The target was a translation initiation factor from Bacteroidota.

Target sequence: MVYSTDPNYSSDALGEPQDAEEVLSKDEQELRVQLERKNRGGKAVTLITGFVGSDDDLKTLGKMLKTRCGVGGSAKDGEIIVQGDHREKVMDILKKEGYRAKRIN

Starting nanobody sequence: EVQLVESGGGLVQPGGSLRLSCAASGFYFNAYYMSWVRQAPGKGLEWVATIRLRGGEADYVDSVKGRFTISRDNAKKSLYLQMNSLRAEDTAVYYCAKLLFYLDDFEYRGQGTLVTVSS

Modelled complex:
């Protein structure tokens, strides 16, 4: 499930309603790609957000991006981080894989 | 269409507490960062707090740190602001905002809910 094994936050204790997470196909996604420097001592990362799908699918996408960019990063909590400024390469990879994505900055 | 509907405002004495709620619809709530912003009478918009996609990790303007807590419930598509130890300077219309980036420009905001802190 995309959102976590324990996202049934507020309503009440569990047994509660955990819903299936929303999942979009690649061409329905609206991924956002940006450079982020906040709280990083001037070091930059490429941040990918907007993914609607399971956590496992997020991790799979993150692994692909990190591997093809040749750098480290993370994929969790709805965010993918690729170390360094790889915005153009990430956009190219996403387009080739069939994702809708736009570069914010 | 994106809709953000704030509620929970009211009149409260200094030192009091309020919990604001924001009901969101028309977009995939869990894919967007969310913020509270406020506008005091005669002033511009002031950022108050922003929360990451899964919750738990949040940032606050210094003047509310330790007093306000932002949270989200992605299953209910809802954003919250718990406001404790309220002060007169917290008087404002509070808005729920949908963001494109963490701690950056917001895309949409609701109509707001008024918080008045007064004796």
């Amino acid at each position: 499930m995309v959102y976590s094994t324990d996202p049934n936050y507020s309503s009440d204790a569990l047994g509660e309603p955990q819903d299936a997470e929303e999942v979009l196909s690649k061409d329905e996604q609206e991924l956002r790609v940006q450079l982020e420097r906040k709280n990083r001592g001037g070091k930059a990362v490429t941040l990918i957000t907007g993914f609607v799908g399971s956590d496992d699918d997020l991790k799979t996408l993150g692994k692909m991006l990190k591997t093809r960019c040749g750098v480290g990063g993370s994929a969790k909590d709805g965010e993918i981080i690729v170390q360094g400024d790889h915005r153009e390469k990430v956009m190219d990879i996403l387009k080739k894989e069939g994702y809708r994505a736009k570069r914010i900055n | 269409e994106v809709q953000l509907v704030e509620s929970g405002g009211g009149l409260v004495q200094p030192g009091g507490s309020l919990r604001l709620s924001c009901a969101a619809s028309g977009f995939y709530f869990n894919a967007y960062y969310m913020s509270w912003v406020r506008q005091a009478p005669g002033k511009g918009l002031e950022w108050v707090a922003t929360i990451r996609l899964r919750g738990g990790e949040a940032d606050y303007v210094d003047s509310v740190k330790g007093r306000f807590t932002i949270s989200r419930d992605n299953a209910k598509k809802s954003l919250y602001l718990q406001m404790n130890s309220l002060r007169a300077e917290d008087t404002a219309v509070y808005y729920c905002a949908k963001l494109l980036f963490y701690l950056d420009d917001f895309e949409y905001r609701g109509q707001g809910t008024l918080v008045t802190v007064s004796s």

All structures and outcomes below were predicted by computation, and none was checked by experiment.

## Mutant 1

The nanobody, numbered sequentially like the target, first received Tyr33Arg/Leu100Ala. In CDR1, Tyr33 had rested against target Thr49 and hydrogen-bonded to Glu79; in CDR3, Leu100 had made a backbone hydrogen bond with target Arg32. The mutant was predicted to associate less readily than the starting design, which remained the current lead. No reliable pose emerged. Arginine, despite complementing glutamate's charge, may have replaced the ring poorly.

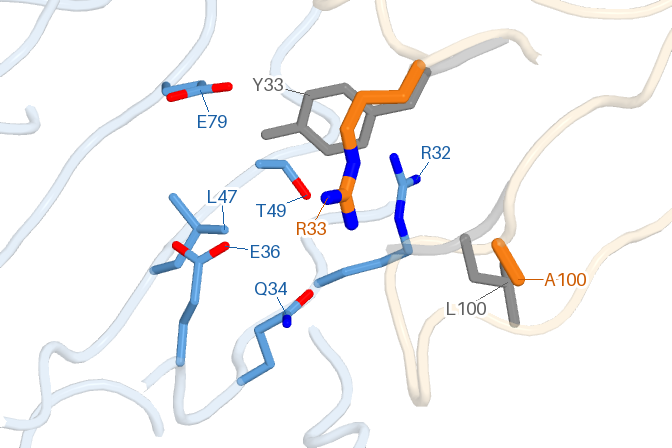
Tyr33Arg/Leu100Ala overlaid on the lead's pose near target Arg32, Thr49 and Glu79, with old side chains gray, new ones orange and target residues blue. In every panel, a dashed line is a polar contact in that particular model; only those that persist from model to model count as bonds in the text.

## Mutant 2

Asn30Arg/Leu100Ala changed a CDR1 residue without steady target contact and again shortened the leucine beside target Arg32. The modelled grip was looser, and the pose uncertain. Leu100Ala, shared with mutant 1, was a plausible cause but was never tested alone.

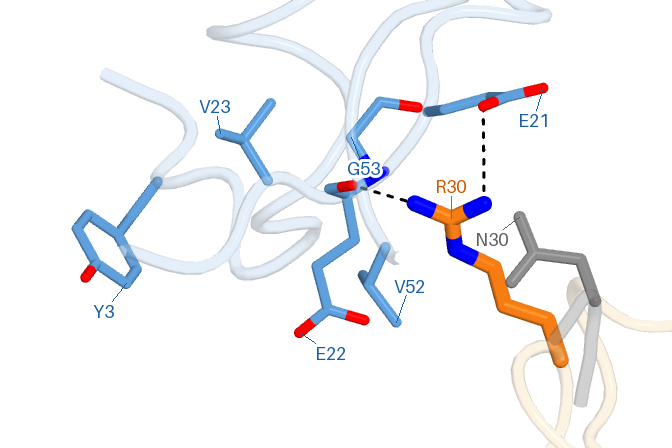
Asn30Arg near target Glu21, Glu22 and Val52.

## Mutant 3

Ala31Tyr/Leu103Trp enlarged two side chains. Ala31 in CDR1 had lain against target Gly50, with a backbone hydrogen bond to Arg32, while Leu103 in CDR3 had touched target Lys38. As a result of the mutations, predicted affinity decreased. The binder could not be placed reliably, perhaps because tyrosine crowded a close backbone approach.

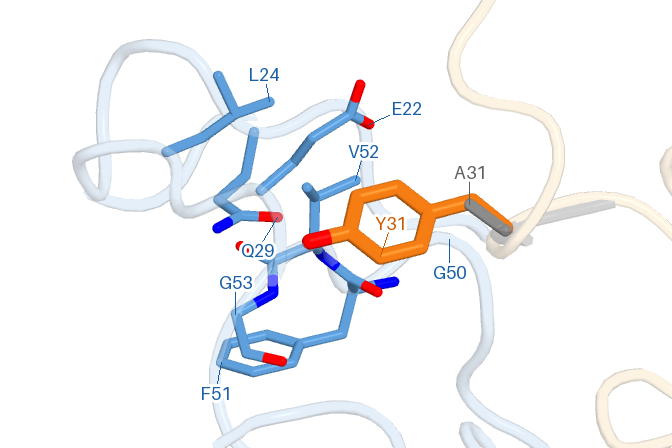
Ala31Tyr overlaid on the lead's pose near target Gly50 and Val52.

## Mutant 4

Ala31Trp/Leu53His altered two residues that faced target glycines: Ala31 at Gly50, and Leu53 of CDR2 at Gly78. For this mutant, computed affinity declined steeply, and no dependable pose remained. Glycine lets a partner come very close, so tryptophan may have lacked room.

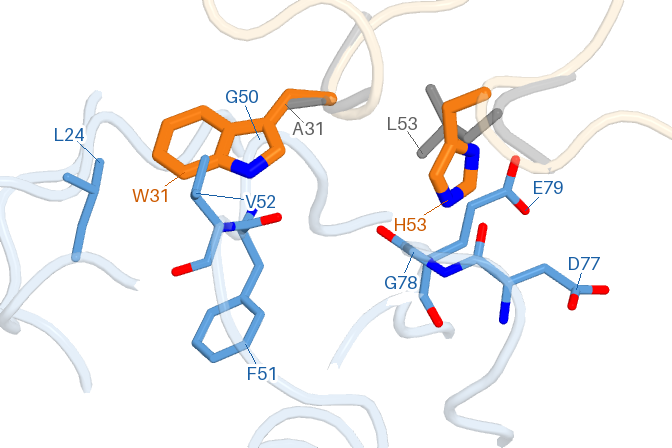
Ala31Trp/Leu53His overlaid on the lead's pose near target Gly50 and Gly78.

## Mutant 5

Tyr32Gln/Arg54Leu replaced a CDR1 ring lying against target Arg32 and a CDR2 arginine that formed a salt bridge with target Asp55 and touched Asp77. With these mutations, predicted affinity fell. The new contacts were unresolved; lost aromatic packing or lost charge pairing could have been responsible.

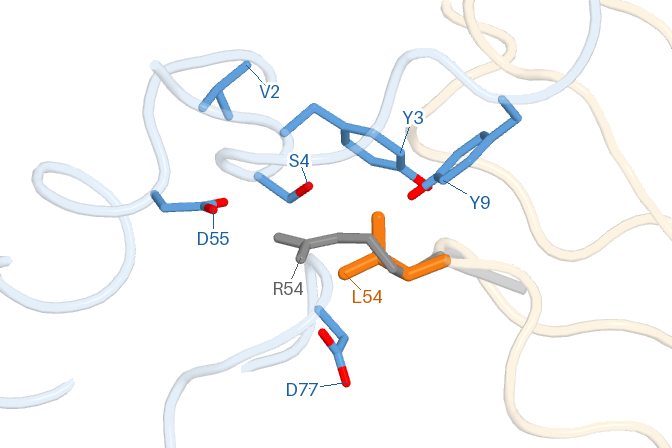
Arg54Leu overlaid on the lead's pose near target Asp55 and Asp77.

## Mutant 6

Ala31Leu/Phe101Trp enlarged both the alanine at target Gly50 and the CDR3 ring that met target Gln34 and Ile104. The predicted verdict was a greatly impaired binder, without a trustworthy pose. Crowding at position 31 again seemed plausible, although the tryptophan could have contributed.

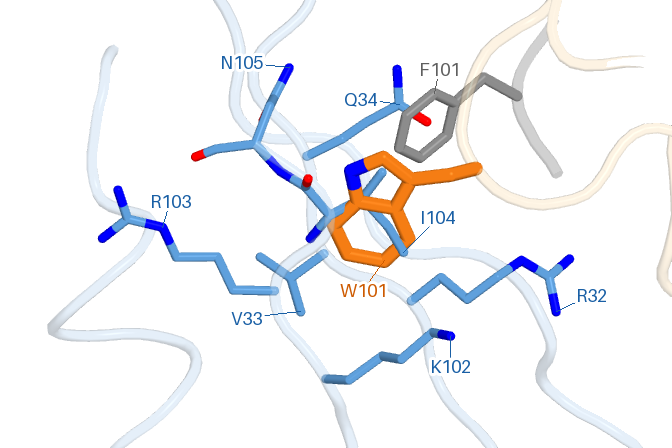
Phe101Trp overlaid on the lead's pose near target Gln34 and Ile104.

## Mutant 7

Leu53Phe/Phe101Ile reshaped the residues touching target Gly78 and target Gln34 and Ile104, respectively. The mutant was expected to associate far less readily than the current lead, and its placement was uncertain. Both side chains stayed hydrophobic, suggesting that shape mattered at one or both sites.

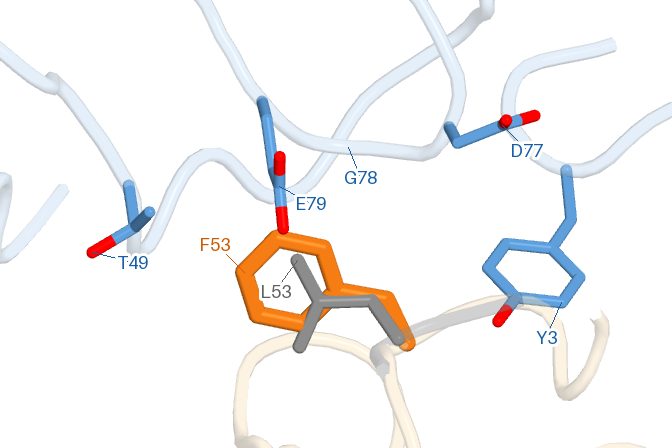
Leu53Phe overlaid on the lead's pose near target Thr49 and Gly78.

## Mutant 8

Tyr33Asp/Arg54Thr replaced the hydrogen-bond partner of target Glu79 and the salt-bridge partner of target Asp55. The predicted grip was much looser, with no settled pose. Adding a carboxylate while removing a positive charge probably suited this acidic patch poorly.

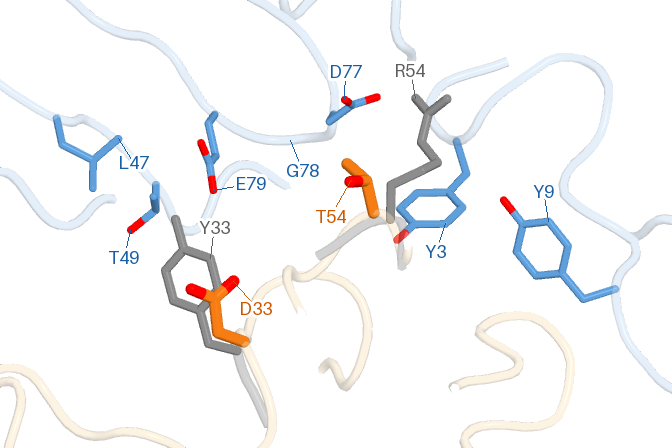
Tyr33Asp/Arg54Thr overlaid on the lead's pose near target Asp77 and Glu79.

## Mutant 9

Phe101Arg/Glu107Tyr changed two CDR3 residues, the ring against target Gln34 and Ile104 and a glutamate without steady target contact. As a result, predicted affinity increased greatly, and this mutant became the current lead. The pose shifted: Arg101 lay against target Ile104 and hydrogen-bonded to its backbone, while Tyr107 found no lasting partner on the target. Arginine's long stem and hydrogen-donating tip may have combined packing with polar anchoring, though neither mutation was isolated.

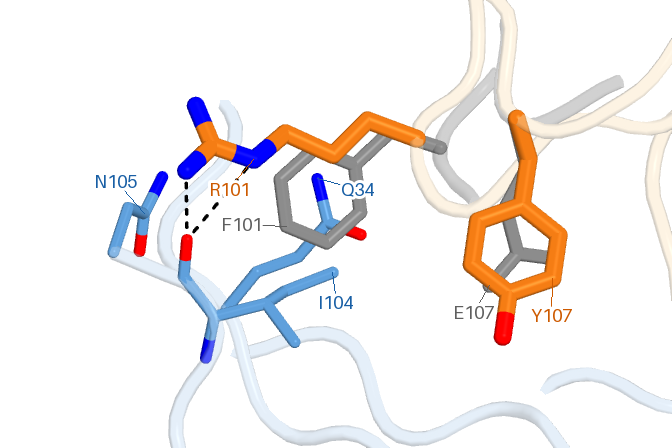
Phe101Arg/Glu107Tyr with target Gln34, Ile104 and Asn105.

## Mutant 10

In the new lead, Tyr32Trp/Tyr102His exchanged the ring against target Arg32 and a CDR3 ring that grazed target Glu36. For this mutant, modelled affinity declined sharply. No credible pose emerged; aromatic character alone was apparently insufficient at one or both positions.

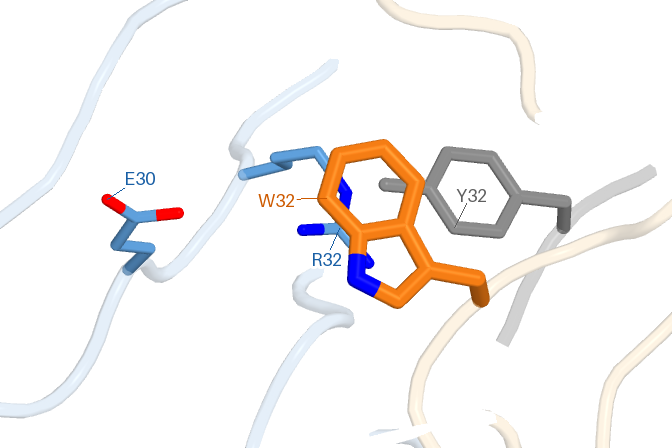
Tyr32Trp near target Glu30 and Arg32.

## Mutant 11

Glu57Arg/Tyr102Phe reversed a CDR2 charge that had no steady target partner and removed the hydroxyl from the ring near target Glu36. With this pair, predicted affinity fell steeply, and the pose was undetermined. The sparse original contacts did not explain the loss.

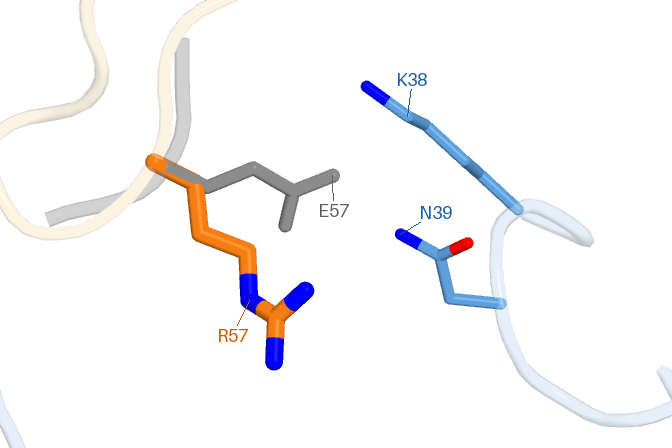
Glu57Arg overlaid on the lead's pose near target Lys38 and Asn39.

## Mutant 12

Tyr28Val/Leu53Arg replaced a CDR1 ring spanning target Glu22, Leu24 and Val52, and the leucine now touching target Thr49 and Gly78. The prediction was a severely impaired binder that could not be positioned reliably. Valine may have covered too little surface, or arginine may have buried an unpaired charge.

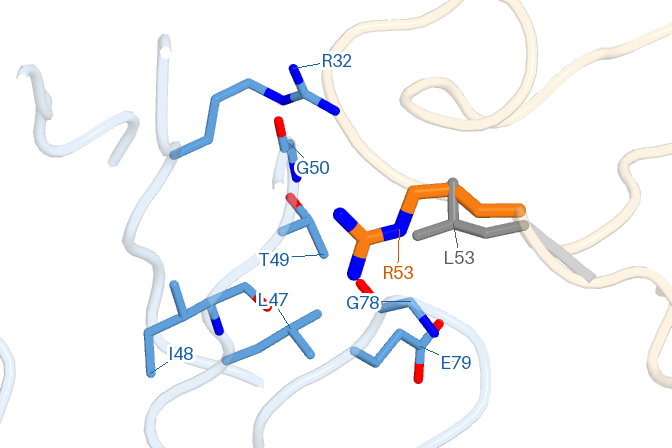
Leu53Arg overlaid on the lead's pose near target Thr49 and Gly78.

## Mutant 13

Tyr33Arg/Leu100Trp changed the tyrosine at target Thr49 and Glu79, and a leucine that now only brushed target Arg32, Gln34 and Ile104. The mutant was predicted to associate far less readily than the current lead. Its contacts were unresolved, but losing the tyrosine or adding bulk at position 100 could have disturbed the fit.

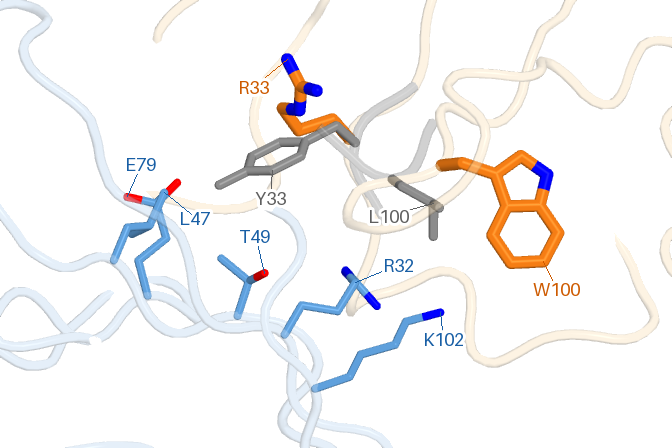
Tyr33Arg/Leu100Trp overlaid on the lead's pose near target Arg32, Thr49 and Glu79.

## Mutant 14

Glu57Ser/Arg101Leu replaced a glutamate lacking steady target contact and the arginine bonded to the backbone of target Ile104. The computed grip was looser. In a shifted pose, Leu101 touched target Gln34 and Ile104 without that hydrogen bond, while Ser57 remained unengaged. This supported a role for arginine's polar tip without proving it.

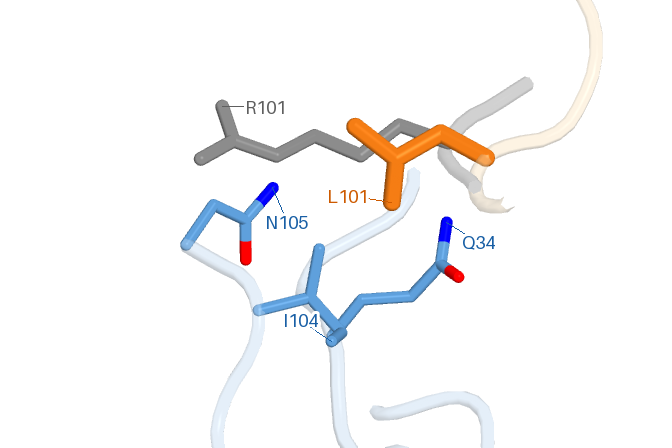
Arg101Leu near target Gln34 and Ile104.

## Mutant 15

Leu100Glu/Leu103Gln made two CDR3 residues polar. Leu100 had skimmed target Arg32, Gln34 and Ile104, and Leu103 no longer had a steady target contact. As a result of the pair, predicted affinity increased, and the mutant became the current lead. The pose shifted, with Glu100 lying against target Arg32 and forming a salt bridge with target Lys102; Gln103 stayed unengaged. Charge complementarity was the likely reason, although the glutamine may also have helped.

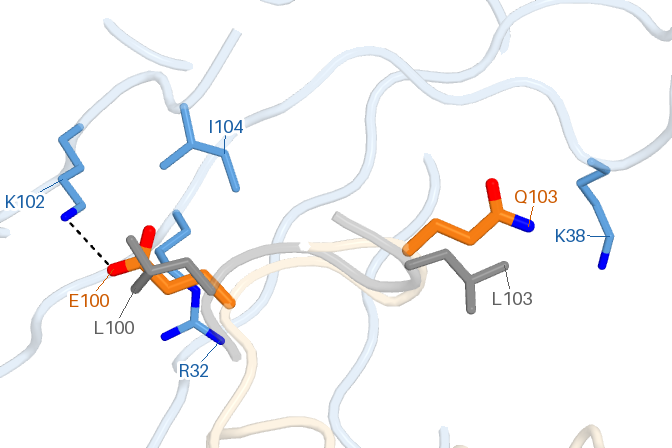
Leu100Glu/Leu103Gln with target Arg32, Lys38 and Lys102.

## Mutant 16

Tyr33Glu/Glu100Trp replaced the tyrosine at target Thr49 and Glu79 and the glutamate at target Arg32 and Lys102. For this mutant, expected affinity declined greatly, with no reliable pose. Glu33 may have repelled target Glu79, and tryptophan could not have kept the salt bridge.

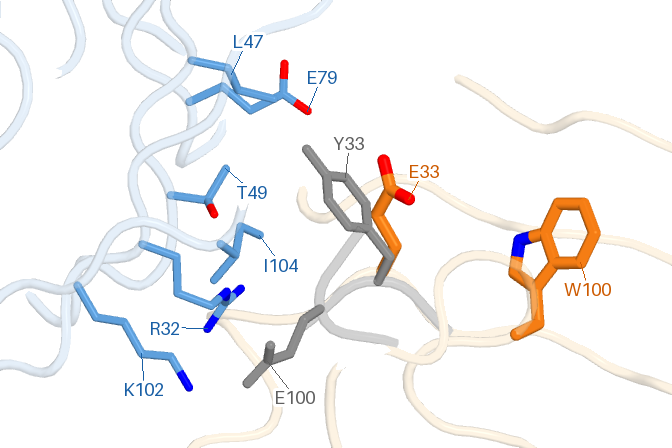
Tyr33Glu/Glu100Trp overlaid on the lead's pose near target Arg32, Glu79 and Lys102.

## What the predictions favored

The best design carried Leu100Glu/Phe101Arg/Leu103Gln/Glu107Tyr, from mutants 9 and 15. It had a confidently modelled interface and was predicted to bind far better than the starting nanobody.

Final sequence: EVQLVESGGGLVQPGGSLRLSCAASGFYFNAYYMSWVRQAPGKGLEWVATIRLRGGEADYVDSVKGRFTISRDNAKKSLYLQMNSLRAEDTAVYYCAKLERYQDDFYYRGQGTLVTVSS

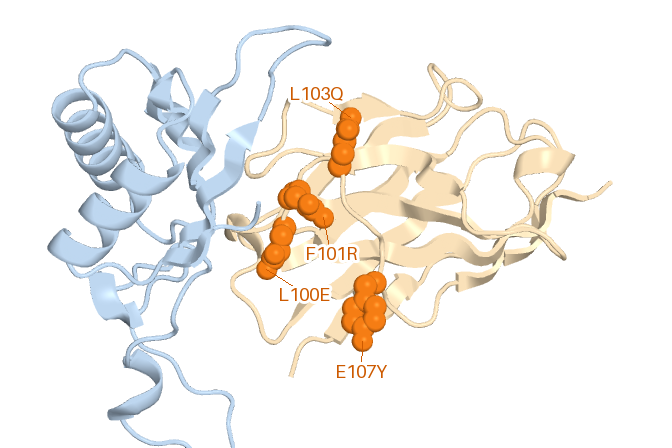
The final complex, with the target pale blue, the binder pale orange and the mutated side chains as orange spheres.

In CDR3, the predictions favored polar partners over purely hydrophobic ones: glutamate at binder position 100 facing target Arg32 and Lys102, and arginine at 101 against target Ile104. The arginine's hydrogen bond was absent from the final model, so that bond may not have been essential.

Elsewhere they favored keeping the original residues. In CDR1, these were Tyr28 across target Glu22, Leu24 and Val52, a small Ala31 at target Gly50, Tyr32 against target Arg32, and Tyr33 hydrogen-bonded to target Glu79. In CDR2, aliphatic Leu53 covered target Thr49 and Gly78, while Arg52 and Arg54 met the target's acidic Glu79 and Asp77. Framework Lys77, which like Arg52 was never varied, paired with target Glu22.

Because mutations always came in pairs, each preference remained an inference. With that limit, the predictions argued against bulk at binder position 31, charge at 33, tryptophan at 100, and replacing Tyr32 or Leu53.